Substitutions in a nanobody against an archaeal AtuA-like protein

The starting design is a 124-residue nanobody, modelled with all three CDR loops against its target, an archaeal AtuA-like ferredoxin-fold domain-containing protein. Every structure and binding effect here is computed rather than measured, and could be mistaken.

Target: MDNISIKLSELVHGRSGDKGDKINIALICHKRQWLPLLESVITPELLAKWFKGWSEGPFEVFPVCGVGAVNCLIHNVLQGGGTVSKRIDAQGKAVGQVLLGVEIAIDSKLAKRVGFDPSLL

Starting nanobody: QVQLQESGGGLVQPGGSLRLSCAASGRTGSVLRQGWFRQAPGKGREFVASINTVDGRTDYTDSVKGRFTISRDNAKNTMYLQMNNLKPEDTATYYCARKEGIGNRLGEEDFDHWGQGTQVTVSS

Predicted structure:
Amino acid sequence: MDNISIKLSELVHGRSGDKGDKINIALICHKRQWLPLLESVITPELLAKWFKGWSEGPFEVFPVCGVGAVNCLIHNVLQGGGTVSKRIDAQGKAVGQVLLGVEIAIDSKLAKRVGFDPSLL
Amino acid sequence: QVQLQESGGGLVQPGGSLRLSCAASGRTGSVLRQGWFRQAPGKGREFVASINTVDGRTDYTDSVKGRFTISRDNAKNTMYLQMNNLKPEDTATYYCARKEGIGNRLGEEDFDHWGQGTQVTVSS
Repeated sequence: MDNISIKLSELVHGRSGDKGDKINIALICHKRQWLPLLESVITPELLAKWFKGWSEGPFEVFPVCGVGAVNCLIHNVLQGGGTVSKRIDAQGKAVGQVLLGVEIAIDSKLAKRVGFDPSLL
Repeated sequence: QVQLQESGGGLVQPGGSLRLSCAASGRTGSVLRQGWFRQAPGKGREFVASINTVDGRTDYTDSVKGRFTISRDNAKNTMYLQMNNLKPEDTATYYCARKEGIGNRLGEEDFDHWGQGTQVTVSS
């Protein structure tokens, strides 16, 4: 099985916010037909890895098919303890901005099926 | 699961240079940071250097600043540590590591995948 490594921003744009002890992240595909590819990548398991040390969960992912997006909800986020910042790091970046630059693996067969070609940028 | 393999270690005289390589193979998941740690005999594993995959920012422990340079070759899925002006206190087993989480901490417990290590010995 061949995987391709991409920056998340090649697939989506994103917004994040927080309410109480939760973080919400909306990841919106640049093209709606890419949603199945996004769903294959953005899982509760991936969220748990991303937020290790910030939250023990639960982690929820909700597809929004009409707009080609997933909404992510991270529960029970630690509030500013120690050296960990849940939404503003020392460089002032929001979670959504940080995540857009993360390298992720995608399935090349699924990418081809939905018409996602990372070589076209 | 990703597998990390270090190479390039060896015996070198003080003032010498070595270039360590870390080749990654297998399934790669999310990668936020790649880094180097080292462990001298009788000591814990300590941070040496890291590179942020998001913005290319590098971090170094104070004792290696100006002497060590971390870099990546994405096409080869390989990370490097160029070590110049080596000193006896740099003698250690060097490990490459990968971090999947988005936090800024660079402790041993914050990295998720580890290589098996390569020995660097600096001896007159």

Numbering is sequential along each chain, with no antibody scheme. In CDR1, Ser30 hydrogen-bonds to target Trp50, and Val31 pairs backbones with target Glu103. That glutamate also meets binder Thr53 and Arg72. In CDR3, Ile102 sits among target Trp50, Phe51, Trp54, Val95 and Val98, while Glu100 and Asp112 form salt bridges with target Lys49 and Lys52.

The first step changes arginine 27 to phenylalanine, and predicted binding rises sharply. Arg27 only grazes target Met1 and Asn3. Phe27 lies against target Ser5, Ile104 and Ala105 and makes a backbone hydrogen bond to Asn3, while binder Ser30 settles against Ile104. This largely uncharged patch probably suits a hydrophobic side chain better than arginine. The variant becomes the current lead.

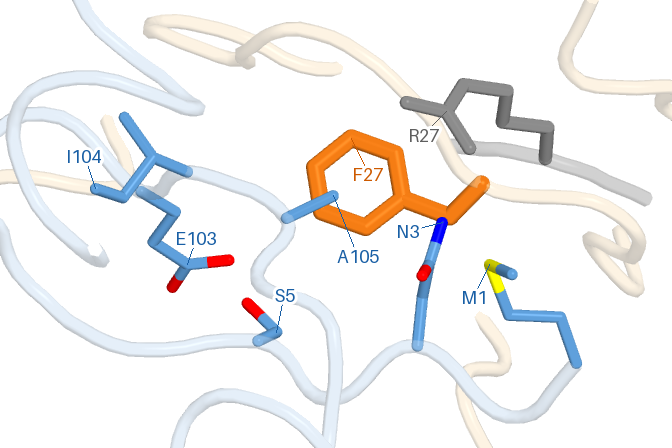
Arginine 27 to phenylalanine near target Asn3, Ser5, Ile104 and Ala105, with the old side chain gray, the new one orange and target residues blue. Only one of the repeated predictions is pictured each time, with dashes for its possible hydrogen bonds; the discussion ignores those that don't recur across predictions.

Next come serine 30 to glycine and threonine 53 to tryptophan together; the binder is now expected to bind far less readily. No reliable bound arrangement emerges, so there are no new contacts to read. Losing the serine hydroxyl or crowding target Glu103 could each matter, but this step cannot separate them. Both are dropped.

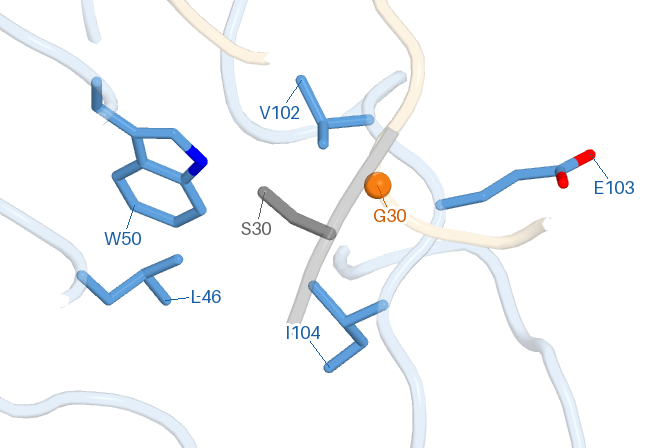
Serine 30 to glycine near target Trp50, Glu103 and Ile104.

The threonine 53 to lysine variant is predicted to lose affinity. Lys53 keeps threonine's packing against target Glu103 and adds a salt bridge, while binder Val31 loses its packing there. The contacts do not clearly explain the decline, but an extra charge pair evidently guarantees nothing. Thr53 stays.

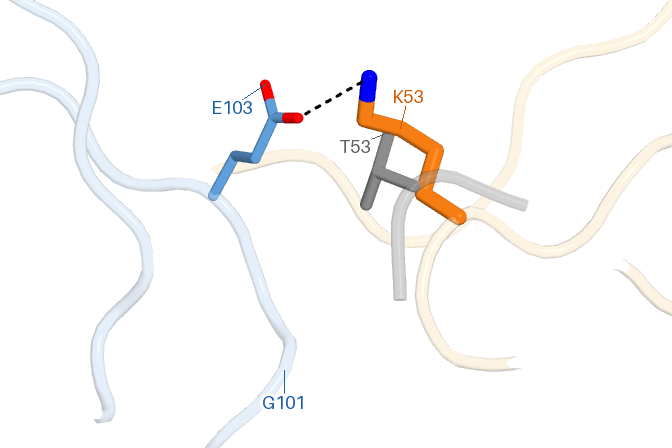
Threonine 53 to lysine beside target Gly101 and Glu103.

Changing threonine 53 to aspartate gives a binder that badly underperforms the current lead in modelled binding. Asp53 leaves target Glu103 and only brushes Gly101, and binder Arg72 loses its salt bridge to Glu103. Repulsion between carboxylates is plausible. With both charges faring worse, the position seems to prefer compact, neutral threonine, which is kept.

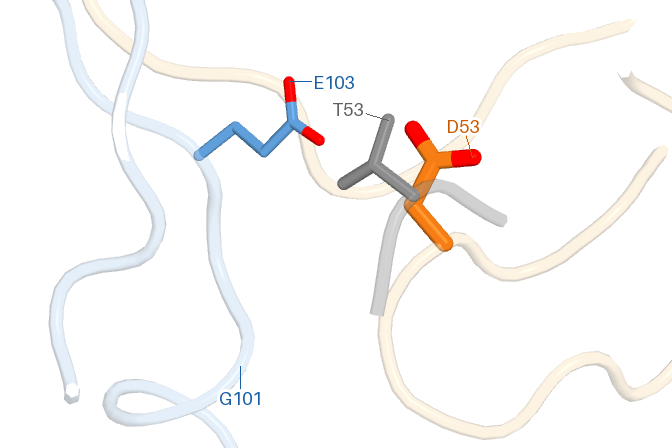
Threonine 53 to aspartate beside target Gly101 and Glu103.

Computationally, serine 30 to glycine alone compares very unfavorably with the current lead. Gly30 gains a backbone hydrogen bond to target Glu103 but gives up serine's contacts with Trp50 and Ile104. Binder Phe27 and Gly29 also lose their backbone bonds to target Asn3 and Ala105, suggesting that the serine holds this stretch of CDR1 in place. The substitution is discarded, and it could by itself account for much of the earlier pair's decline.

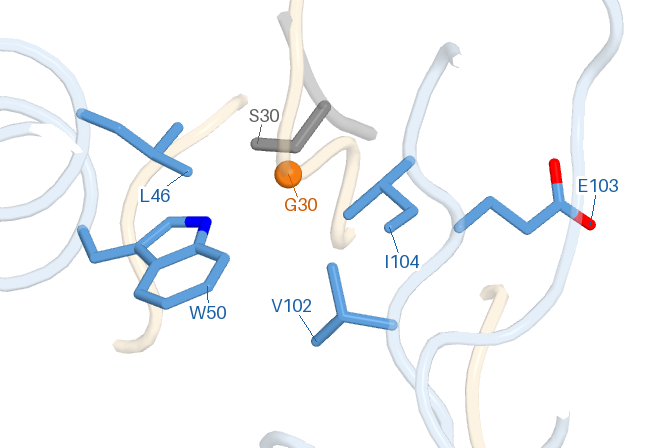
Serine 30 to glycine near target Leu46, Trp50 and Ile104.

With glycine 29 changed to isoleucine, predicted binding falls. The backbone bond to target Ala105 survives, but binder Phe27 and Ser30 both come off target Ile104, and Phe27 loses its bond to Asn3. The branched side chain probably shifts the loop, so Gly29 remains.

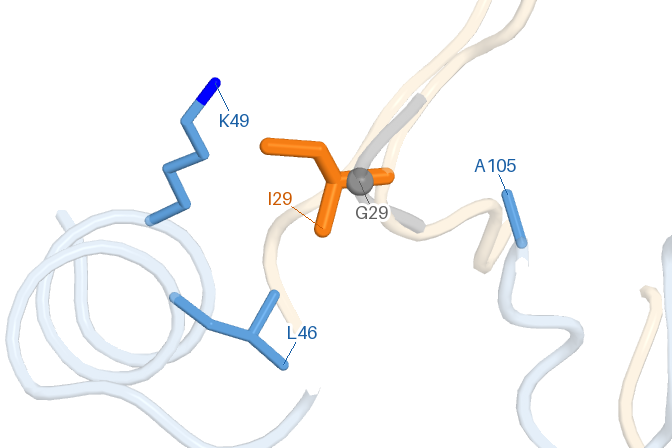
Glycine 29 to isoleucine near target Leu46, Lys49 and Ala105.

The following step takes aspartate 112 to glutamate, and the binder is expected to bind about as before. Either acid forms the salt bridge with target Lys52, so the extra length appears unimportant. The current lead keeps Asp112.

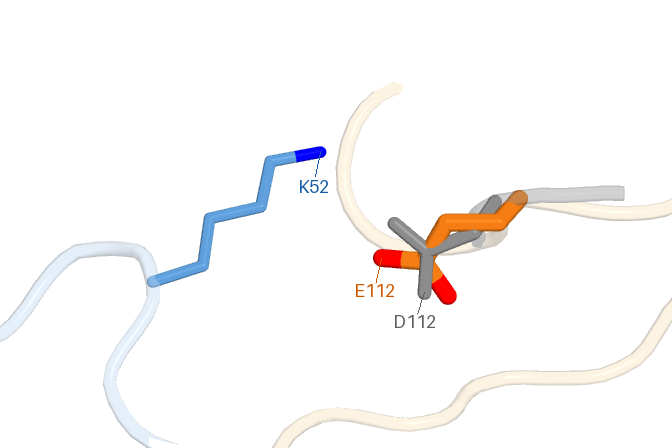
Aspartate 112 to glutamate beside target Lys52.

A variant combining serine 30 to proline with asparagine 104 to valine is predicted to lose much of its affinity. The model cannot place it on the target with confidence. Neither new side chain can make the old hydrogen bonds, from Ser30 to target Trp50 and from Asn104 to target Asp89, though their shares of the loss are unknown. Neither is kept.

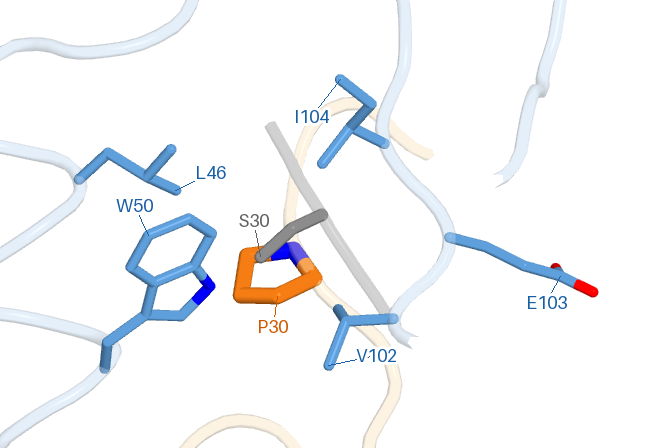
Serine 30 to proline near target Trp50, Glu103 and Ile104.

Pairing valine 54 to leucine with glycine 103 to serine gives a binder that outperforms the current lead in modelled binding. The direct contacts hardly change: Leu54 rests on target Gly101 as valine did, and Ser103, like glycine, only skims target Trp54. Nearby, binder Thr53 gains a backbone bond to target Lys7, and binder Leu32 meets target Val102. The loops may seat better, but neither substitution can be credited alone. Both carry forward.

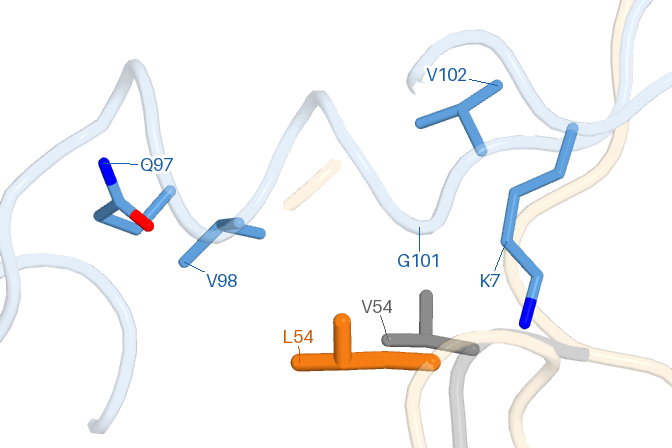
Valine 54 to leucine near target Lys7, Val98 and Gly101.

In the calculations, leucine 32 to phenylalanine compares favorably with that new lead. Leucine packs only against target Val102, whereas the ring also reaches Val98 and Asp89, probably filling a partly hydrophobic space more completely. Binder Arg33 and Asn52 gain a salt bridge and a hydrogen bond, respectively, to Asp89. Phe32 joins the current lead.

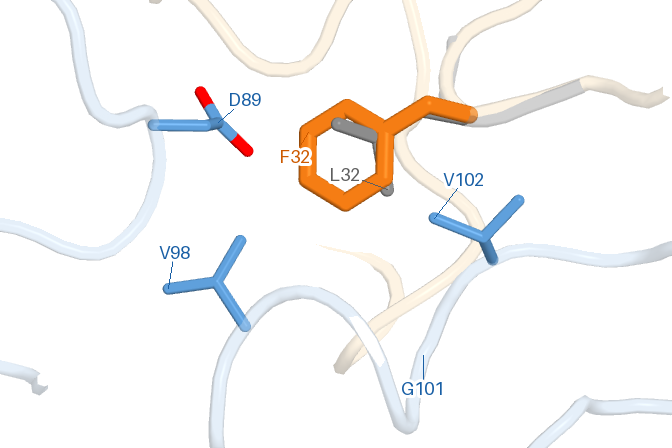
Leucine 32 to phenylalanine among target Asp89, Val98 and Val102.

With phenylalanine 27 back to arginine and leucine 54 to phenylalanine, predicted binding drops. Arg27 again has only a glancing contact with target Asn3. Phe54 reaches target Lys93 and Val98 but loses leucine's contacts with Lys7 and Ala90. The first step makes the reversion a likely contributor, leaving the effect of Phe54 unresolved. Both are set aside.

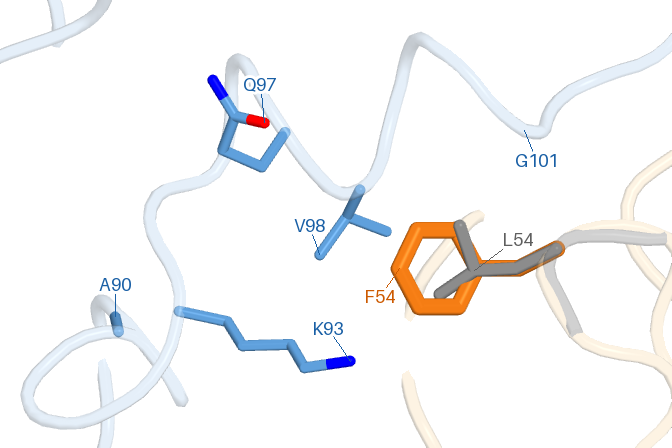
Leucine 54 to phenylalanine near target Ala90, Lys93, Val98 and Gly101.

Now isoleucine 102 goes to proline, and the binder is expected to bind less readily. Ile102 makes backbone bonds with target Trp50 and Asp89 and packs against Phe51, Trp54, Val98 and Leu99. Pro102 touches Trp50, Ile88 and Leu99 but makes neither bond. Proline's missing amide hydrogen and shorter reach probably both matter, and Ile102 stays.

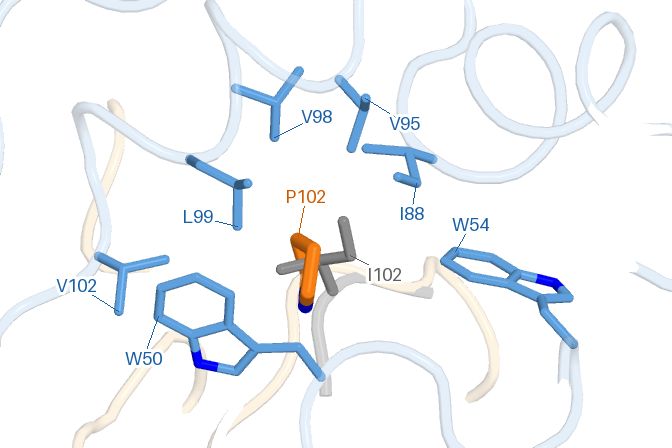
Isoleucine 102 to proline among target Trp50, Trp54, Val98 and Leu99.

The glutamate 109 to isoleucine variant is predicted to keep roughly the same affinity. Position 109 bonds to target Lys52 through its backbone, which isoleucine can do too. Binder Phe32, Arg33 and Asn52 lose their contacts with target Asp89 at no evident net cost, so those may be dispensable. Glu109 is retained.

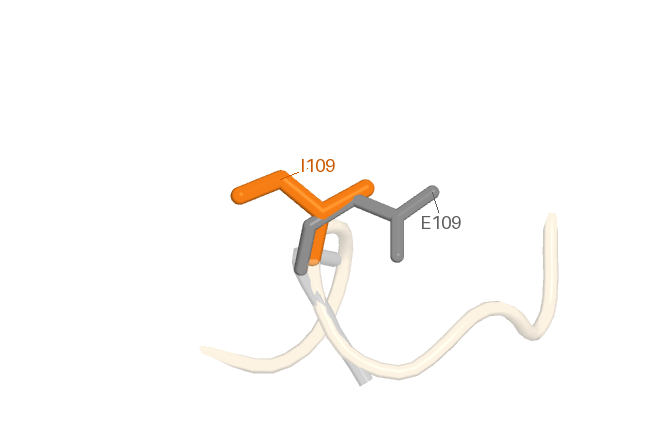
Glutamate 109 to isoleucine, with no target residue close enough to draw.

Serine 30 to proline on its own yields a binder that falls far short of the current lead in modelled binding. Pro30 packs against target Leu46, Lys49 and Trp50, but the hydrogen bond to Trp50 disappears, as does binder Gly29's pairing with target Ala105. Glycine lost the same bonds, which again suggests that serine anchors the loop. Ser30 stays.

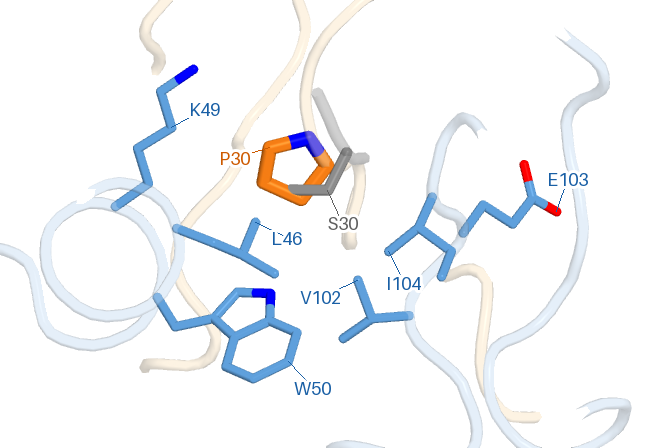
Serine 30 to proline near target Leu46, Lys49 and Trp50.

By computation, phenylalanine 27 to leucine binds comparably to the current lead. Leu27 keeps the backbone bond to target Asn3 but loses the ring's packing on Ser5, Ile104 and Ala105, and the same Asp89 contacts slip again. The advantage over arginine may therefore owe more to hydrophobic character and backbone placement than to the ring itself. Phe27 is kept.

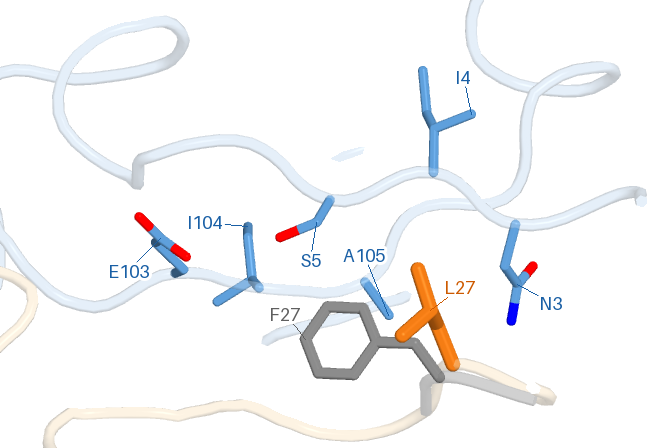
Phenylalanine 27 to leucine near target Asn3, Ser5, Ile104 and Ala105.

The best design overall carries Phe27, Phe32, Leu54 and Ser103. It is predicted to bind far better than the start, with a confidently modelled interface.

Final nanobody: QVQLQESGGGLVQPGGSLRLSCAASGFTGSVFRQGWFRQAPGKGREFVASINTLDGRTDYTDSVKGRFTISRDNAKNTMYLQMNNLKPEDTATYYCARKEGISNRLGEEDFDHWGQGTQVTVSS

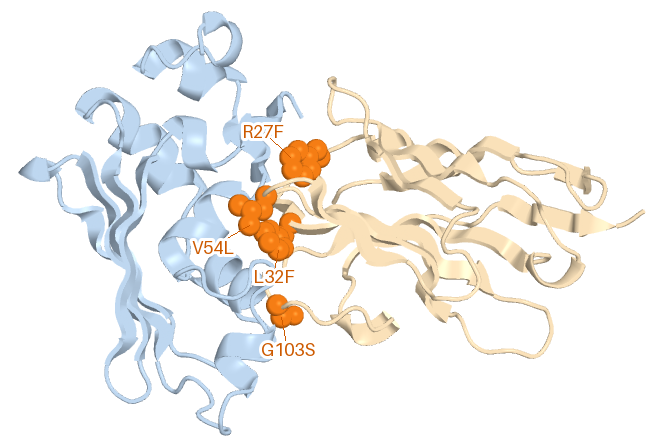
The final complex, with the target pale blue, the binder pale orange and side chains that differ from the start as orange spheres.

For this target, the predictions favor a CDR1 laid along the strand from target Glu103 to Ala105. On the binder, that means a hydrophobic residue at 27, glycine at 29, serine at 30 to hydrogen-bond with target Trp50, and phenylalanine at 32 against target Val98 and Val102. They also favor neutral Thr53 beside target Glu103, and Ile102 with its backbone bonds intact in the target's hydrophobic patch. Leu54 and Ser103 are supported only as a pair. Position 109 tolerates isoleucine, and 112 takes either acid. The substitutions to avoid are arginine at 27, isoleucine at 29, glycine or proline at 30, lysine or aspartate at 53, and proline at 102.